Scientist: What surface does this nanobody cover on its target, tetracycline repressor protein class H from Actinomycetaceae?

Colleague: A helical face mixing acidic and nonpolar side chains, and a neighbouring proline-containing loop. Every structure and outcome here is computed, with nothing measured.

Scientist: The target is: MNTVLTGRRAGLSRELIVKQAVQLSAISGVEGWSVRDIARELGVVPSVIYHYFPNKEAICDAVVDRVCVGIEVPDPDLEWKAWFRAMAHNLRPALLAYPGITDRFARGKFNEQFLPMIDGAWVKLQELSLHYPERFETN

The starting binder is: QVQLVESGGGLVRTGGSLRLSCAASGSITKSMLFKWYRQAPGLQREWIATIFYSGIVYYASSVEGRFTGSRENEETVYLYLNNLEPEDTAVYYCEVVNYLTKESYWGQGTQVTVSS

Numbering is sequential along each chain, with no antibody scheme. Swaps are always in the binder, and the residues they contact are the target's.

In CDR1, Lys30 touches Pro76 and pairs with Glu127, near the like-charged Lys124. In CDR2, Ser54 hydrogen-bonds to Asp119 and touches Trp122, while Ile56 grazes Ile118 and Asp119. Does K30Y+S54D+I56L make a weaker binder?

Colleague: Yes, far weaker by prediction, with no reliable pose. Losing a salt bridge and putting an acid beside Asp119 could both hurt.

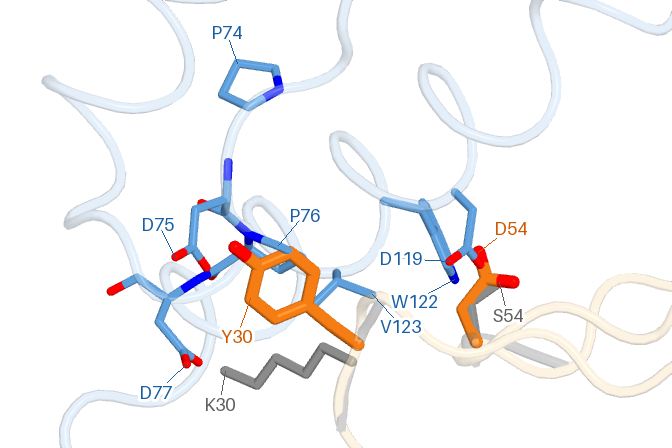
K30Y+S54D overlaid on the earlier pose near Pro76, Asp119 and Trp122, with old side chains gray, new ones orange and target residues blue. Throughout, dashed lines are the polar contacts of just the one model drawn; a bond that most other predictions lack is treated as absent in the text.

Scientist: In CDR2, Gly55 has no steady contact, and Tyr58 lies against Glu112 and Leu115. Does G55I+Y58R push affinity up or down?

Colleague: Up, in the model, so this becomes the current lead. Arg58 keeps Leu115 and forms a salt bridge with Glu112, while Ile55 only brushes Asp119. The binder's Tyr53 also gains a backbone hydrogen bond to Asp119. Charge pairing may help, though neither swap is tested alone.

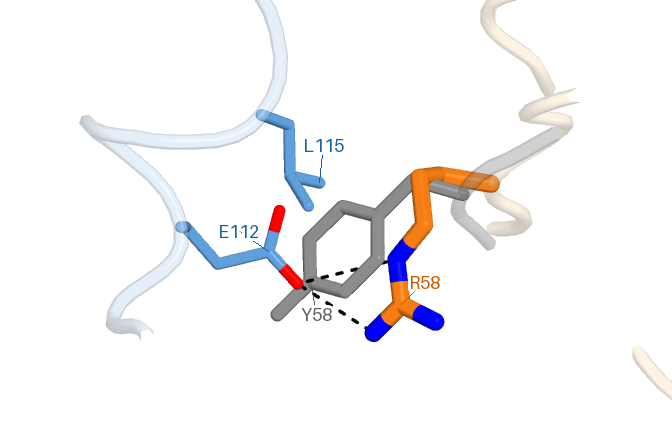
Y58R beside Glu112 and Leu115.

Scientist: CDR2's Phe52 rests on Leu115, Pro116 and Asp119. What happens with F52H?

Colleague: Predicted binding gets much weaker, and no convincing pose emerges. A polar ring may sit poorly against the leucine and proline.

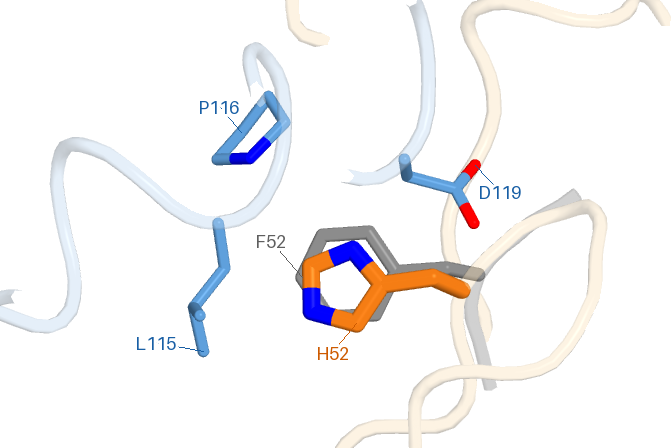
F52H near Leu115, Pro116 and Asp119.

Scientist: Tyr53 has that backbone bond and touches Val123, Ile55 brushes Asp119, and Arg58 meets Glu112 and Leu115. Does Y53G+I55V+R58S enhance binding?

Colleague: No, it sharply reduces predicted binding, leaving the placement uncertain. Serine cannot make the salt bridge, and glycine may loosen the loop.

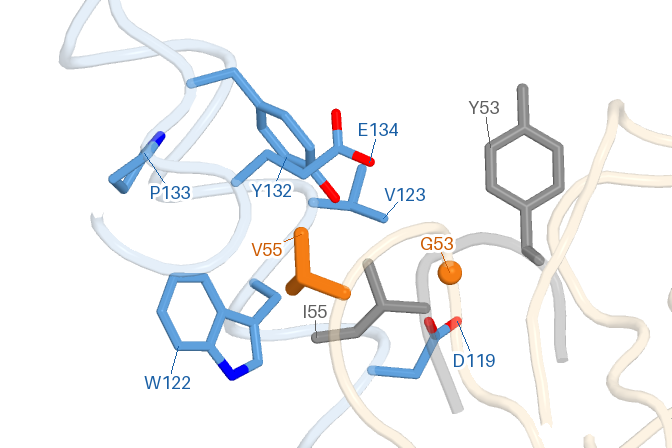
I55V+Y53G near Asp119, Trp122 and Val123.

Scientist: Phe52 covers Leu115, Pro116 and Asp119, Ile56 now sits on Ile118 and Asp119, and CDR3's Tyr99 touches Val73. Is F52L+I56T+Y99R a weaker binder?

Colleague: Yes, the prediction is far weaker, without a trustworthy pose. Two nonpolar contacts receive polar or charged replacements, which might explain it, but the three effects can't be separated.

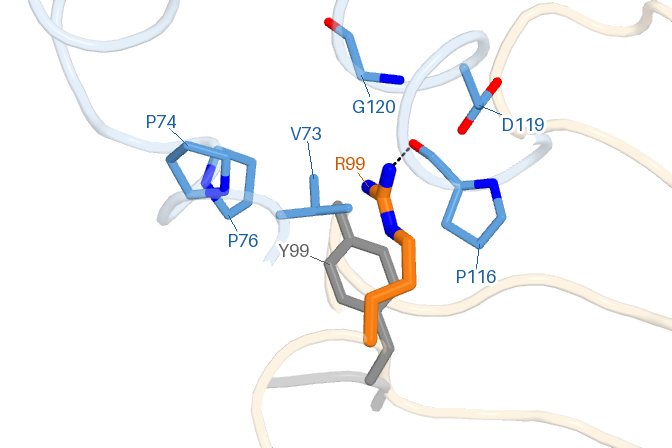
Y99R near Val73, Pro76 and Pro116.

Scientist: Lys30 touches Pro76 and Val123 and pairs with Glu127; Arg58 pairs with Glu112 and touches Leu115. Which way does K30M+R58A move affinity?

Colleague: Steeply down, as computed, and the mutant finds no dependable pose. Both salt bridges become impossible, a plausible cost on this acidic surface.

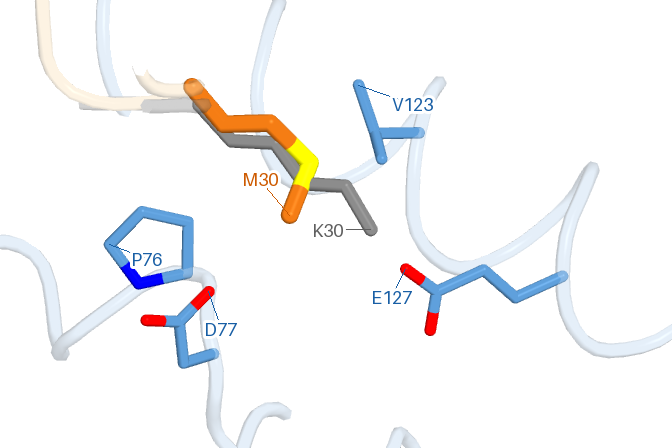
K30M near Pro76, Asp77, Val123 and Glu127.

Scientist: In CDR3, Tyr99 meets Val73, and Leu100 lies on Asp75 and Pro76. What if we go with Y99I+L100I?

Colleague: Binding is expected to get much weaker, with no credible pose. Isoleucine is still nonpolar, so perhaps its shorter reach or its branching near the backbone fits badly.

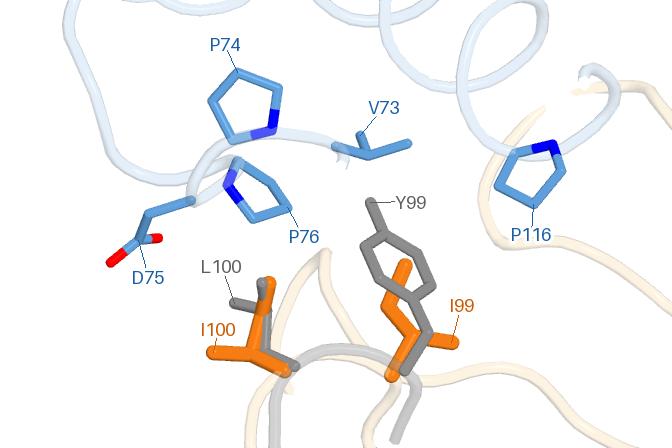
L100I+Y99I near Val73, Asp75, Pro76 and Pro116.

Scientist: Back to Phe52, on Leu115, Pro116 and Asp119. Does F52A enhance binding?

Colleague: Yes, it enhances predicted binding and becomes the current lead. Ala52 touches only Asp119, but the binder's Leu33 now reaches Pro116, its Lys35 pairs with Glu112, and its framework Trp47 leans on that glutamate. Arg58 gives up its own Glu112 salt bridge. Removing the ring probably lets neighbouring side chains settle against the helix.

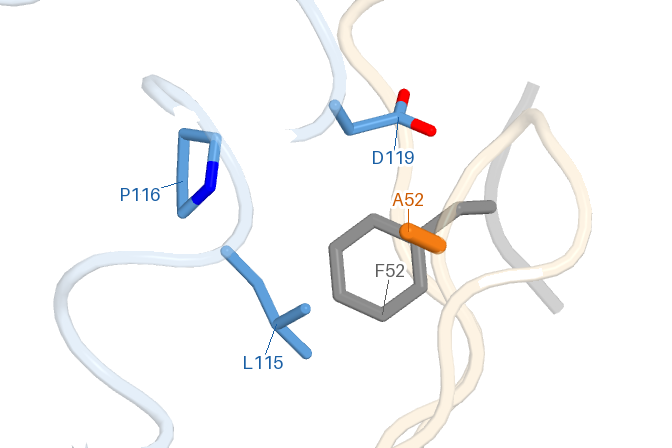
F52A beside Leu115, Pro116 and Asp119.

Scientist: In CDR1, Ser31 touches Pro76 and Leu33 touches Pro116. Arg58 now hydrogen-bonds to the backbone of Gly108 and Phe110 and lies along Phe110, Glu112 and Leu115. Does S31V+L33I+R58K weaken the binder?

Colleague: Yes, greatly, in the prediction. Val31 and Ile33 keep those proline contacts, and Ile33 adds Leu115, but Lys58 retains only Leu115 and the Phe110 backbone bond. Arginine's broad, forked tip may matter beyond its charge, although the other swaps could contribute.

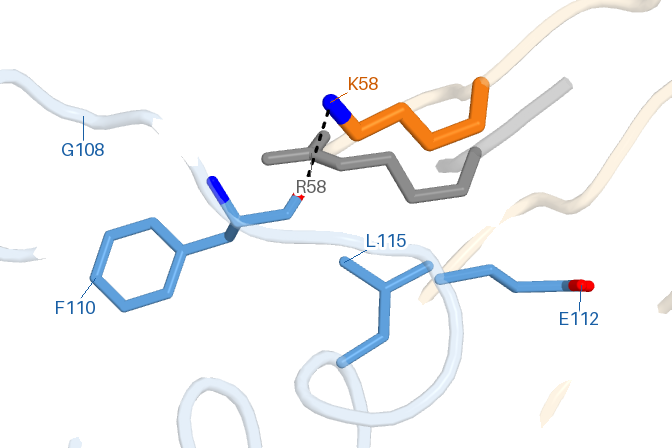
R58K beside Gly108, Phe110, Glu112 and Leu115.

Scientist: Lys30 still meets Pro76, Val123 and Glu127, Ser54 bonds to Asp119 through backbone and side chain, and Ile56 contacts Leu115, Ile118 and Asp119. Is K30T+S54Y+I56T up or down?

Colleague: Down, by prediction, and the binder shifts. Tyr54 keeps the backbone bond and touches Val123, while Thr56 bonds to Asp119 but loses Ile118. Thr30 merely grazes Pro116. The new contacts apparently don't repay the lost salt bridge and packing.

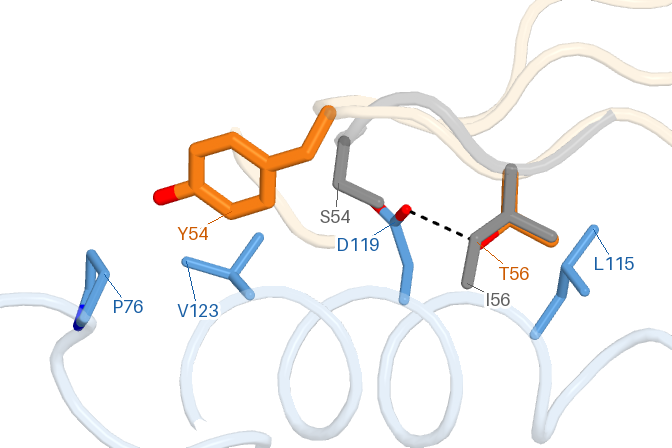
S54Y+I56T near Leu115, Asp119 and Val123, with the old binder overlaid on the mutant's pose.

Scientist: Lys30 and Ile56 have those same contacts, and CDR3's Lys102 has no steady partner. What happens with K30R+I56L+K102G?

Colleague: Modelled binding improves, making this the current lead. Arg30 pairs with both Asp77 and Glu127 and hydrogen-bonds to the Pro76 backbone, despite Lys124 nearby. Leu56 keeps the packing, and both it and the binder's Ile55 gain backbone bonds to Asp119. Gly102 makes no steady contact. Bridging two acids looks useful, but the credit belongs to the combination.

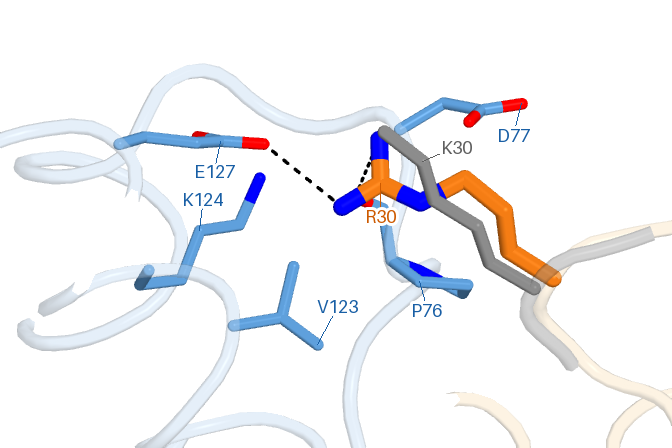
K30R among Pro76, Asp77, Lys124 and Glu127.

Scientist: Leu100 sits on Asp75 and Pro76. Does L100W enhance binding?

Colleague: No, predicted binding falls heavily. Trp100 lands on Gly70, Ile71 and Glu72, the pose shifts, and the binder's Arg30 loses its bonds to Pro76 and Asp77. The large ring probably doesn't fit where leucine does.

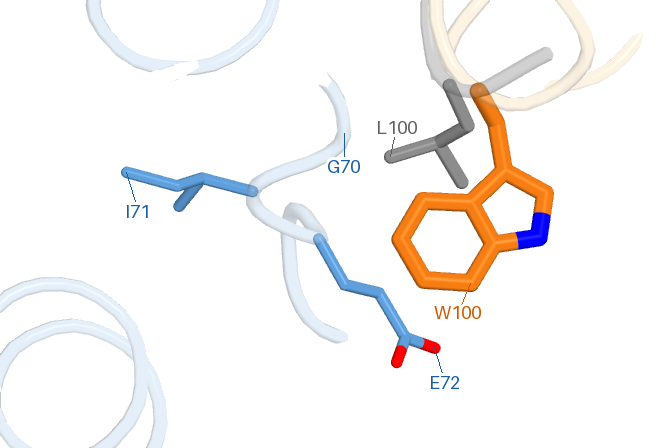
L100W beside Gly70, Ile71 and Glu72, with the old binder overlaid on the mutant's pose.

Scientist: Arg58 spans Gly108, Phe110, Glu112 and Leu115, Tyr99 touches Val73 and Pro116, and Leu100 covers Asp75 and Pro76. Is R58N+Y99L+L100A weaker?

Colleague: Yes, far weaker in the model. The binder moves, with Asn58 just brushing Leu115, Leu99 on Gln113 and Pro116, and Ala100 grazing Val69. Shortening all three seems to release both ends of the interface.

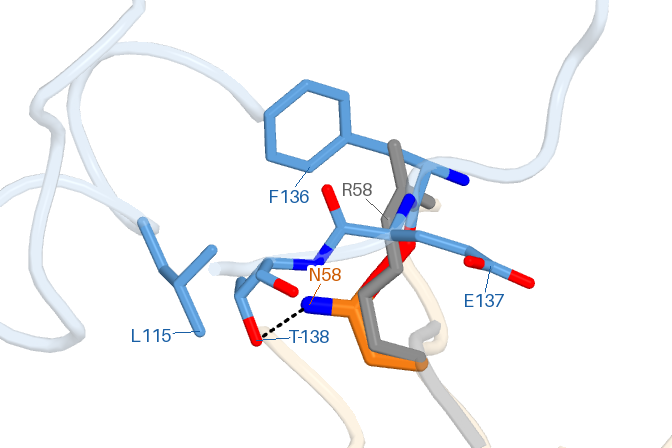
R58N near Leu115, with the old binder overlaid on the mutant's pose.

Scientist: Ala52 touches Asp119. Does A52R send affinity up or down?

Colleague: Far down, computationally, with no reliable pose. Despite the acids nearby, a long charged side chain may crowd the packing around Leu115 and Pro116.

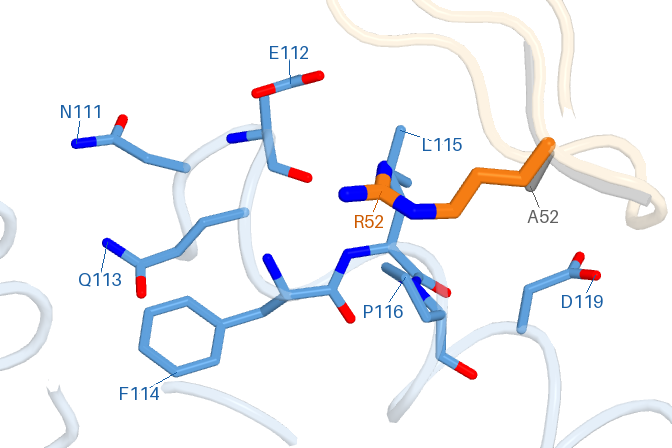
A52R overlaid on the earlier pose near Glu112, Leu115, Pro116 and Asp119.

Scientist: And what happens with L100R, at that contact with Asp75 and Pro76?

Colleague: Predicted binding gets much weaker. Arg100 forms a salt bridge with Glu72 but leaves leucine's partners. The binder's Ser31 also loses Pro76, and its Arg30 loses the backbone bond there. A snug fit on this loop seems worth more than an extra charge pair.

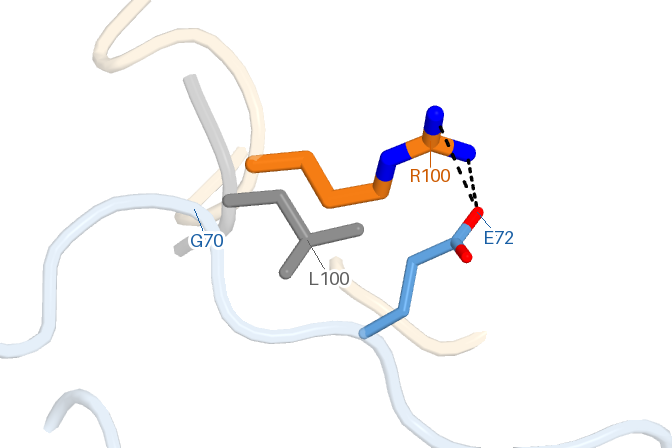
L100R near Gly70 and Glu72, with the old binder overlaid on the mutant's pose.

Scientist: Ser31 touches Pro76, and Tyr53's backbone bonds to Asp119. Does S31D+Y53A enhance binding?

Colleague: No, a large reduction is predicted. The pose shifts, leaving Asp31 brushing Val73 and Pro116, and Ala53 scarcely meeting Asp119. An acid may be unwelcome near this acidic loop, or tyrosine may help hold CDR2 in shape.

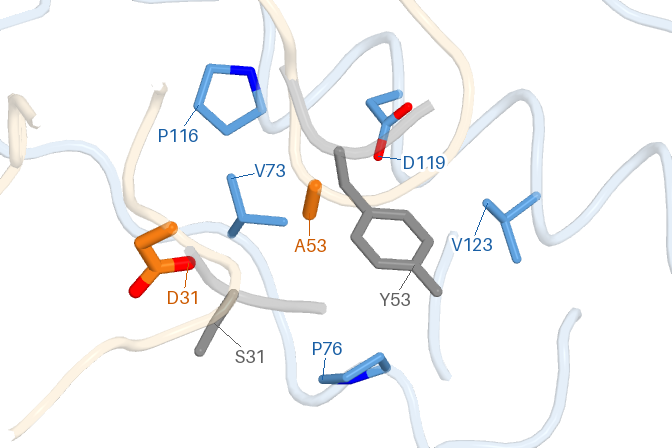
Y53A+S31D near Val73, Pro76, Pro116 and Asp119.

Scientist: Which design comes out best overall?

Colleague: The one carrying K30R+F52A+G55I+I56L+Y58R+K102G. It is predicted to bind far better than the start, with a confidently modelled interface.

Its sequence is: QVQLVESGGGLVRTGGSLRLSCAASGSITRSMLFKWYRQAPGLQREWIATIAYSILVRYASSVEGRFTGSRENEETVYLYLNNLEPEDTAVYYCEVVNYLTGESYWGQGTQVTVSS

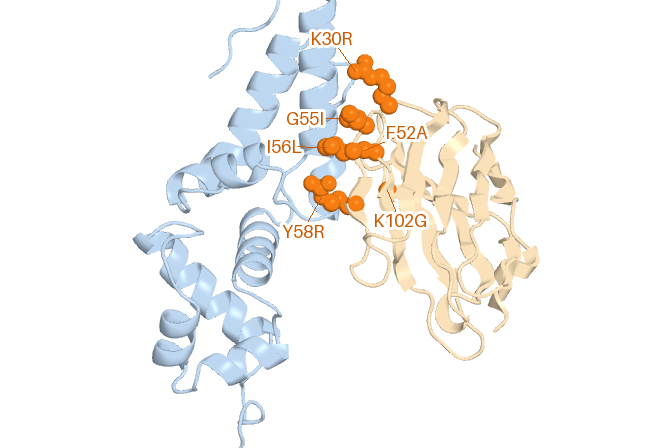
The final complex, with the target pale blue, the binder pale orange and side chains that differ from the start as orange spheres.

Scientist: So what does this target want from a binder?

Colleague: The predictions favor arginine at binder position 30, between the target's Asp77 and Glu127, and at 58, against the Gly108 and Phe110 backbone. Between them, CDR2 positions 53 to 56 offer backbone hydrogen bonds to Asp119, while nonpolar Ile55 and Leu56 cover Trp122, Leu115 and Ile118. Alanine is favored at 52, apparently letting the binder's Leu33 reach Pro116 and its Lys35 and Trp47 reach Glu112. In CDR3, Tyr99 suits Val73 and Pro116, and Leu100 suits Asp75 and Pro76.

They disfavor histidine or arginine at 52, and tryptophan or arginine at 100. Acids at 31 or 54 and uncharged replacements for the basic residues at 30 and 58 also look risky, though that evidence comes only from combined swaps.